# Designing a minibinder for an RRM domain-containing protein

The target is an RRM domain-containing protein from the melanogaster subgroup.

Target sequence: MPVNNISGIKLSSGPTHLRSRILVRNLPTCTRHELARLCIPFGEILGSLVLGNHGFIQFARESDAKTAIQILDQSIFKSKLILVSSASFRSLRENNITFGPAGGA

Starting binder: QSRSEKKAIKEIIEYLEKILKEFGKNREEFEKYVNQFEKFVMKRFGKDEKARRALLFLIVQLRQAKNEKELKNVVKKLIKYIKQAAKDQ

Predicted starting complex, target first:
Amino acid sequence: MPVNNISGIKLSSGPTHLRSRILVRNLPTCTRHELARLCIPFGEILGSLVLGNHGFIQFARESDAKTAIQILDQSIFKSKLILVSSASFRSLRENNITFGPAGGA
Amino acid sequence: QSRSEKKAIKEIIEYLEKILKEFGKNREEFEKYVNQFEKFVMKRFGKDEKARRALLFLIVQLRQAKNEKELKNVVKKLIKYIKQAAKDQ
């Protein structure tokens, strides 16, 4: 299973700047395509990943990711309040998000 | 001069205050002010495609707010975004 992919683009191989990637928490049940559609208004998307109640969007540009965080954080999506922040290494660790195949989350 | 920017922001705040006032009180007036607000901001910022799309998203959130807490959060985002967008012009 390609743990590091967003819409077929490897997370580690994309425009690689973690500041261009957002983390969505408290994500309701949705497909990676539905998550991508929510984020398309903010700029070019290189990838979308849904992992349980967490989502990731890789933007092409950091400025688009910043705008998406500003607008989408604490917004309503599918009747749930979603939380949106930068998908930094620190943010992933603080939210216990791992991408590995080792039986962890 | 920044006088034009300050006047535009003042008008935007006045629209948002009317929207807050009519929420939960008179749905017809609420929608009327939201429609007027939309036209005003699209005239001012609509040529910037990213600004237009972000503002449209927030305006949808205004219409979908279920309570005053949600509405105030969207209003806060609108004010912050518009101030930033006005500086960039």

All structures and binding outcomes here are computed, not measured.

## Around target I76 and I71

The first variant changes the binder's Q to M at position 1, Q to L at 64 and E to L at 70. Neither Q1 nor Q64 has a lasting target contact, while E70 rests against target I76. Following these changes, the binder is predicted to bind much more strongly, and all three enter the baseline.

L64 now packs against target I76, L70 grazes target I76 and L81, and M1 makes no steady contact. Binder K50 also loses a close approach to the like-charged target R61. Covering a hydrophobic patch with leucines is a plausible explanation, but no single change can take the credit.

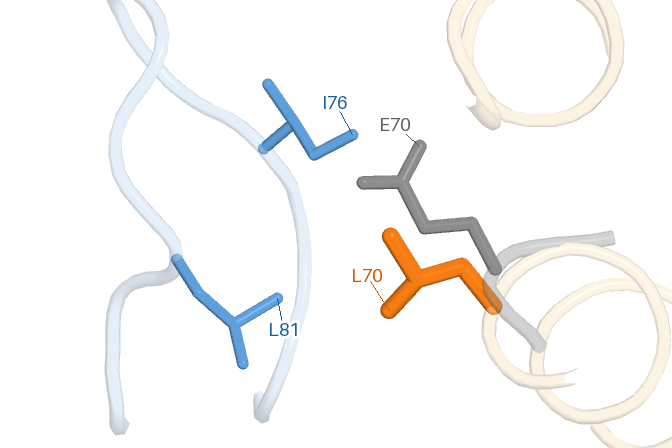
E to L at binder position 70 beside target I76 and L81, with the old side chain gray, the new one orange and target residues blue. Only one of the repeated predictions is pictured each time, with dashes for its possible hydrogen bonds; a bond that most other predictions lack is treated as absent in the text.

Next is A to K at position 54, in binder helix 3, where alanine lightly touches target F42 and I71. In the model, this appears to compromise binding severely, so the baseline stands. No reliable pose emerges. The likely problem is placing a charge against two hydrophobic side chains.

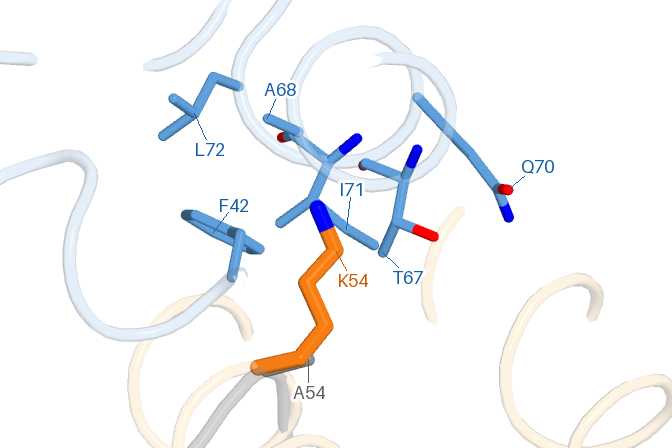
A to K at position 54, overlaid on the baseline pose near target F42, T67 and I71.

A to E at position 65 replaces a binder loop residue that just brushes target I76. This is probably a far worse binder by prediction, and alanine stays. The complex cannot be placed with confidence, but a carboxylate may be costly to shield from water beside an isoleucine.

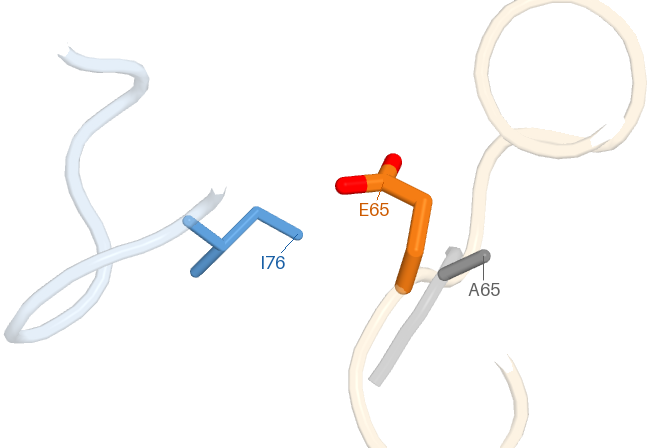
A to E at position 65, overlaid on the baseline pose beside target I76.

L to K at position 64 alters the helix 3 leucine that lies against target I76. On this prediction, the change would make binding weaker, so it is dropped. Lysine only skims I76, which suggests that leucine's branched, nonpolar end covers this spot better.

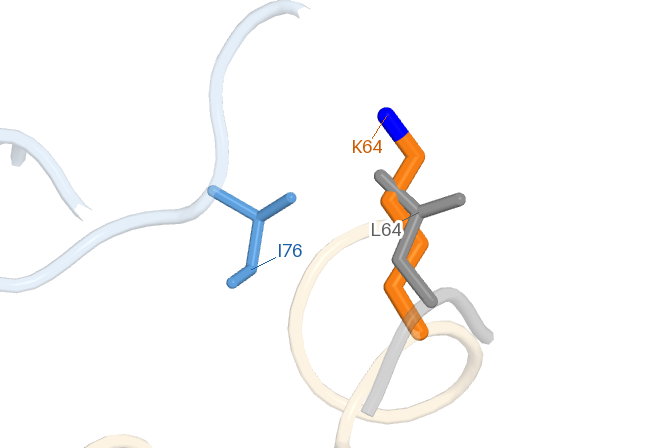
L to K at position 64, with target I76.

## Facing the target helix and the strand after it

F to Y at position 57 modifies a helix 3 ring nestled among target L38, I71, L72 and S75. The modelled change seems to hurt binding, and F57 remains. Tyrosine keeps those contacts and adds a hydrogen bond to target S75. Presumably that bond does not repay the cost of pulling a hydroxyl out of water into a mostly nonpolar site.

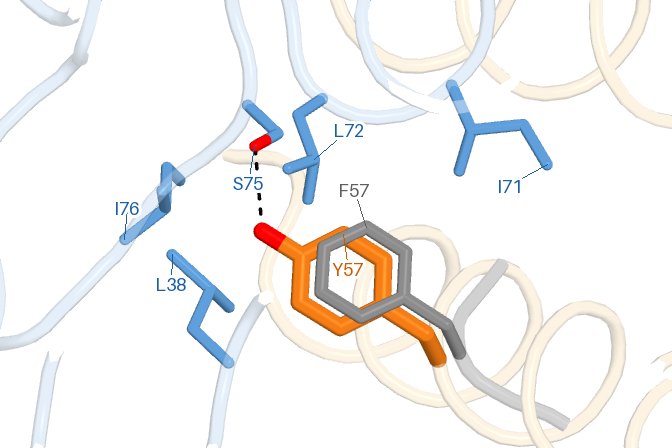
F to Y at position 57 among target L38, I71, L72, S75 and I76.

The next variant combines L to M at position 58, N to L at 73 and Y to N at 81. Binder L58 and Y81, from helices 3 and 4, both sit against target I71, while N73 grazes target Q74. With these changes, the binder is expected to bind much more weakly, and none is kept. There is no trustworthy pose to inspect. Disturbing two partners of I71 could explain the loss, though the effects cannot be separated.

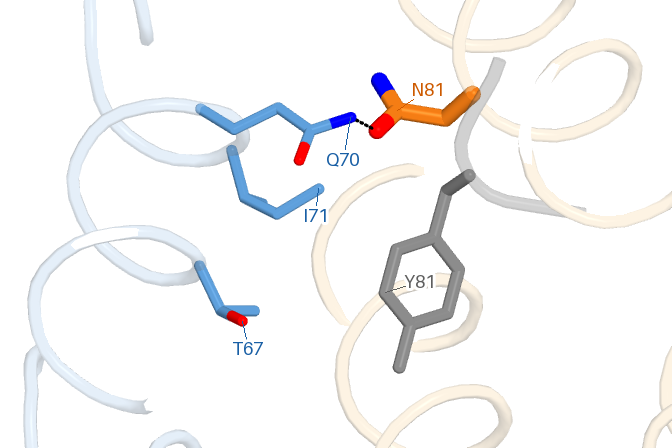
Y to N at position 81 near target T67, Q70 and I71.

Another combination is L to Y at position 58, Q to E at 61 and Y to F at 81. Alongside the two partners of target I71, it alters binder Q61, which packs against target S75 and I76 and hydrogen-bonds to the I76 backbone. The set appears to damage computed binding badly and is discarded.

The pose becomes uncertain. Glutamate lacks glutamine's hydrogen-bond donor, and tyrosine might crowd position 58. Whether phenylalanine alone would suit position 81 remains unknown.

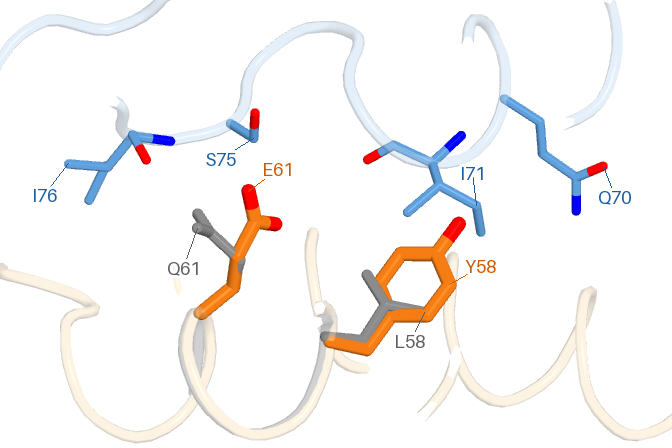
Q to E at position 61 and L to Y at 58, overlaid on the baseline pose near target Q70, I71, S75 and I76.

Then come L to F at position 58, N to D at 73 and K to T at 80. Binder L58 leans on target I71, while N73 and K80 make glancing contact with target Q74 and Q70, respectively. The prediction points to a much poorer binder, leaving the baseline unchanged. No dependable pose is found. A rigid ring may fit position 58 badly, but either helix 4 change could contribute.

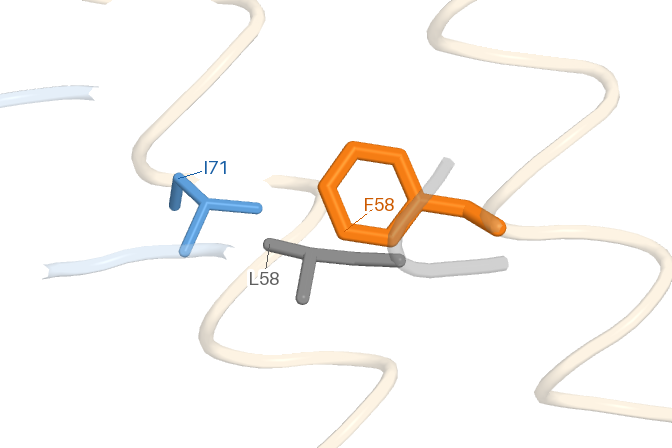
L to F at position 58, with target I71.

Q to M at position 61 singles out the glutamine that lies along target S75 and I76 and bonds to the I76 backbone. This would make predicted binding far weaker, so Q61 stays. The model settles on no convincing arrangement. Methionine is similar in size but cannot make an equivalent hydrogen bond, which suggests that the amide matters and that nonpolar bulk is no substitute.

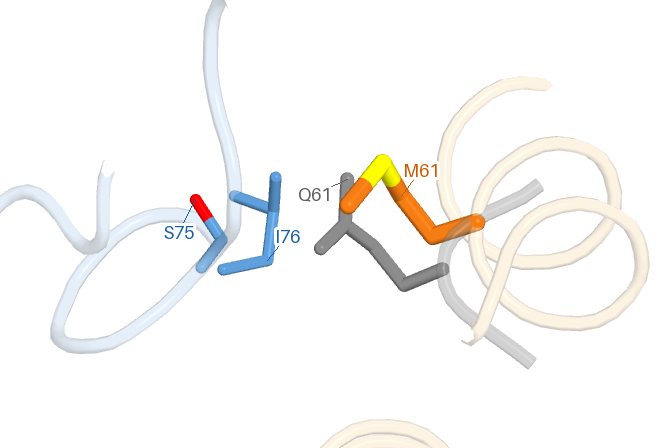
Q to M at position 61 beside target S75 and I76.

L to Y at position 58 now appears alone, again replacing the leucine against target I71. It seems to hurt computed binding greatly and is not carried forward.

Tyrosine still packs against I71. Elsewhere, binder K66 gains a hydrogen bond to target S79 and binder L70 presses closer to target I76, while binder Q84 loses its hydrogen bond to target Q70. The larger ring may shift how the binder sits, although these contacts do not fully explain so large a drop.

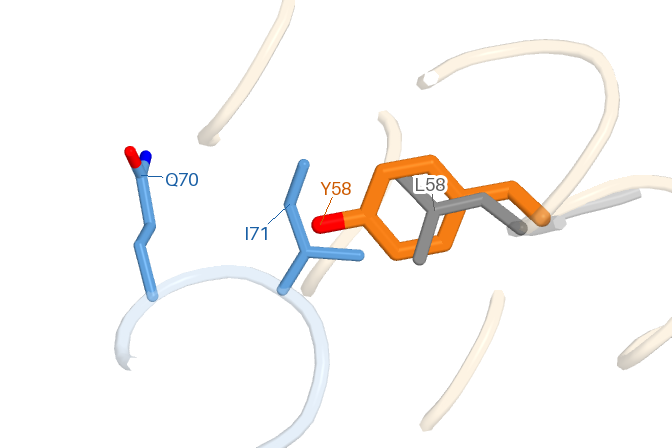
L to Y at position 58 near target Q70 and I71.

Y to S at position 81 swaps the helix 4 ring that rests on target I71 for a small polar side chain. Afterwards, the binder is predicted to bind much more weakly, and Y81 is retained. The binding pose is no longer well defined. Serine is probably too short to cover I71, a reading consistent with the earlier variant carrying asparagine here.

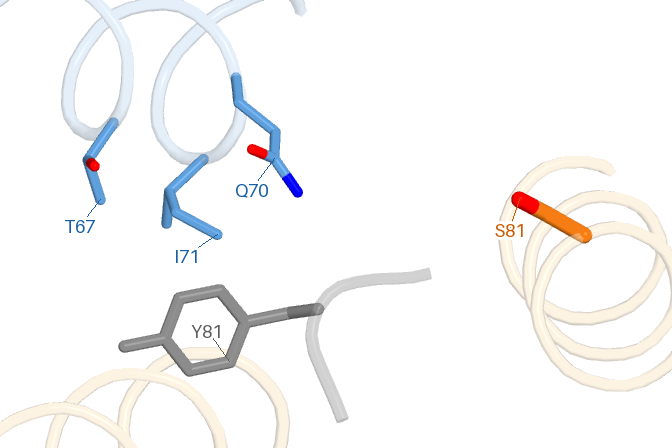
Y to S at position 81, overlaid on the baseline pose near target T67, Q70 and I71.

The following variant has R to H at position 53, L to K at 58 and L to N at 70. Binder R53 lies against target P41, L58 meets target I71, and L70 brushes target I76 and L81. Together they appear to undermine modelled binding heavily, so all are dropped. No credible pose results. Two leucines become polar or charged beside hydrophobic residues, and histidine may not reach P41, but the blame cannot be divided.

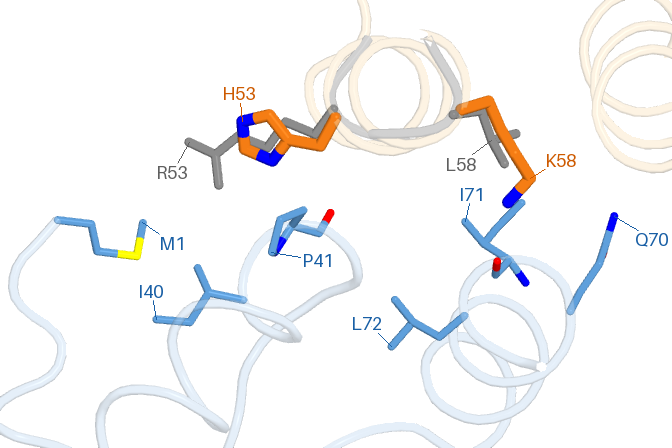
R to H at position 53 and L to K at 58, overlaid on the baseline pose near target I40, P41, I71 and L72.

## Binder helix 2 and the patch at target F42

F to I at position 37 changes a helix 2 residue with no regular target contact. By prediction this is probably a better binder, and it becomes the baseline. I37 does not engage the target either, but binder Y81 gains packing against target T67. Altered packing within the binder might be responsible, though the contacts do not establish a cause.

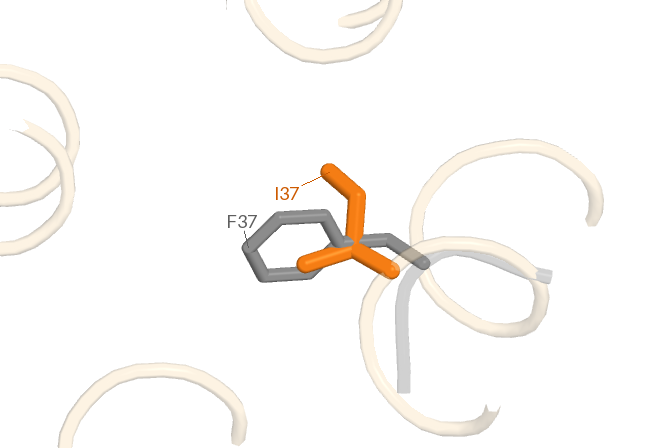
F to I at position 37, with no target residue close enough to draw.

A to I at position 54 enlarges an alanine that, in this baseline, packs against target I71. The change is expected to make binding stronger, and it joins the baseline.

Isoleucine packs against both target F42 and I71. Binder K50 gains contact with F42 and a hydrogen bond to its backbone, and binder K77 gains packing against I71, while Y81 loses its contact with target T67. Set beside the lysine variant, this suggests that position 54 has room for a larger side chain, provided it is nonpolar.

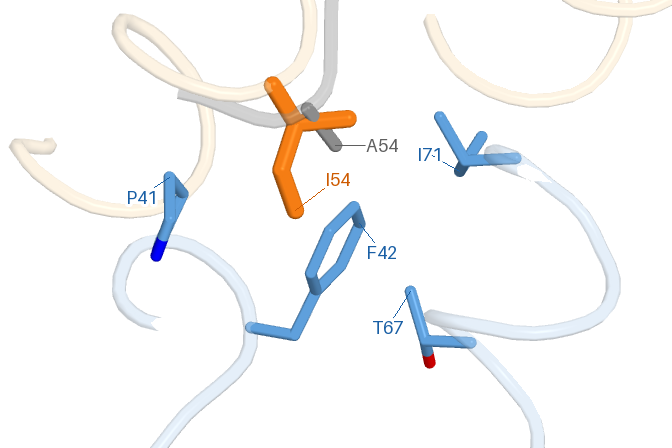
A to I at position 54 among target P41, F42, T67 and I71.

## Outside the contact surface

V to F at position 75 alters a helix 4 residue that has no persistent contact with the target. It seems not to matter for predicted binding, so valine stays. Phenylalanine makes no steady contact either, and its extra bulk presumably leaves the interface undisturbed.

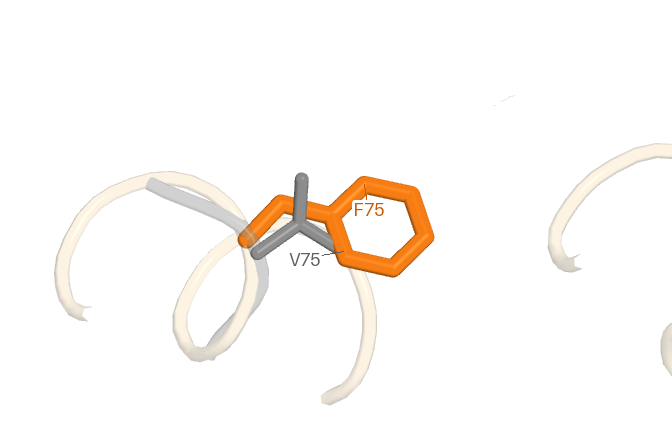
V to F at position 75, with no target residue within drawing range.

Another variant changes K to R at position 7, K to G at 39 and L to M at 62, in binder helices 1, 2 and 3. None of the original residues is in steady contact with the target. This binder is predicted to bind about as strongly as before, and the baseline is kept. The replacements also stay off the interface, which likely explains the neutral result.

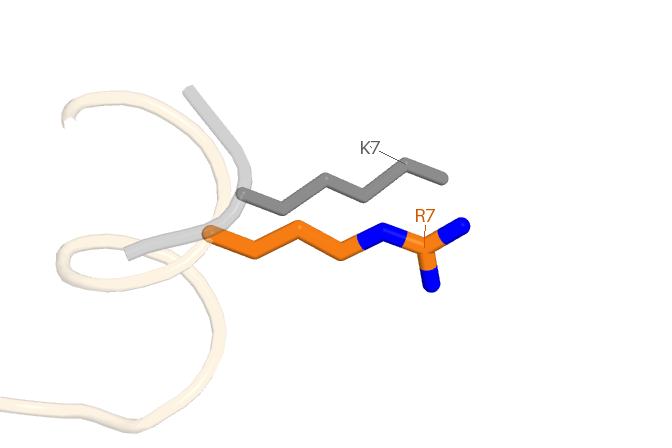
K to R at position 7, with no target residue near enough to show.

## What this target wants from a binder

The best design carries Q to M at position 1, F to I at 37, A to I at 54, Q to L at 64 and E to L at 70. It is predicted to bind far better than the starting binder, with a confidently modelled interface.

Final binder: MSRSEKKAIKEIIEYLEKILKEFGKNREEFEKYVNQIEKFVMKRFGKDEKARRILLFLIVQLRLAKNEKLLKNVVKKLIKYIKQAAKDQ

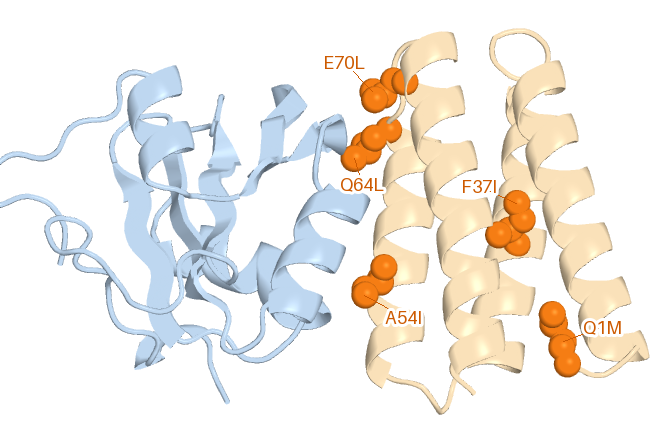
The whole final complex, with the target pale blue, the binder pale orange and side chains that differ from the start as orange spheres.

The predictions favor close hydrophobic packing around target I71. That means a branched nonpolar residue at binder position 54 to reach target F42, phenylalanine at 57, leucine at 58 and a large side chain such as tyrosine at 81. At the neighboring patch, they favor leucine at 64 against target I76. Binder L70 packs against target L81, although its contribution is never isolated.

The favored design also keeps specific polar contacts, with glutamine at binder position 61 bonding to the target I76 backbone as the best supported. Binder K50 forms a salt bridge with target D64 and bonds to the F42 backbone, K77 bonds to the backbone of target I71 and D73, and Q84 bonds to target Q70. Binder R53 and K80 rest on target P41 and Q70. None of these five is varied alone.

The predictions argue against lysine at binder positions 54 and 64, glutamate at 65, tyrosine at 57 or 58, methionine at 61 and serine at 81. Nonpolar side chains appear to suit this target where they fit its hydrophobic patches and leave its backbone hydrogen bonds to the binder intact.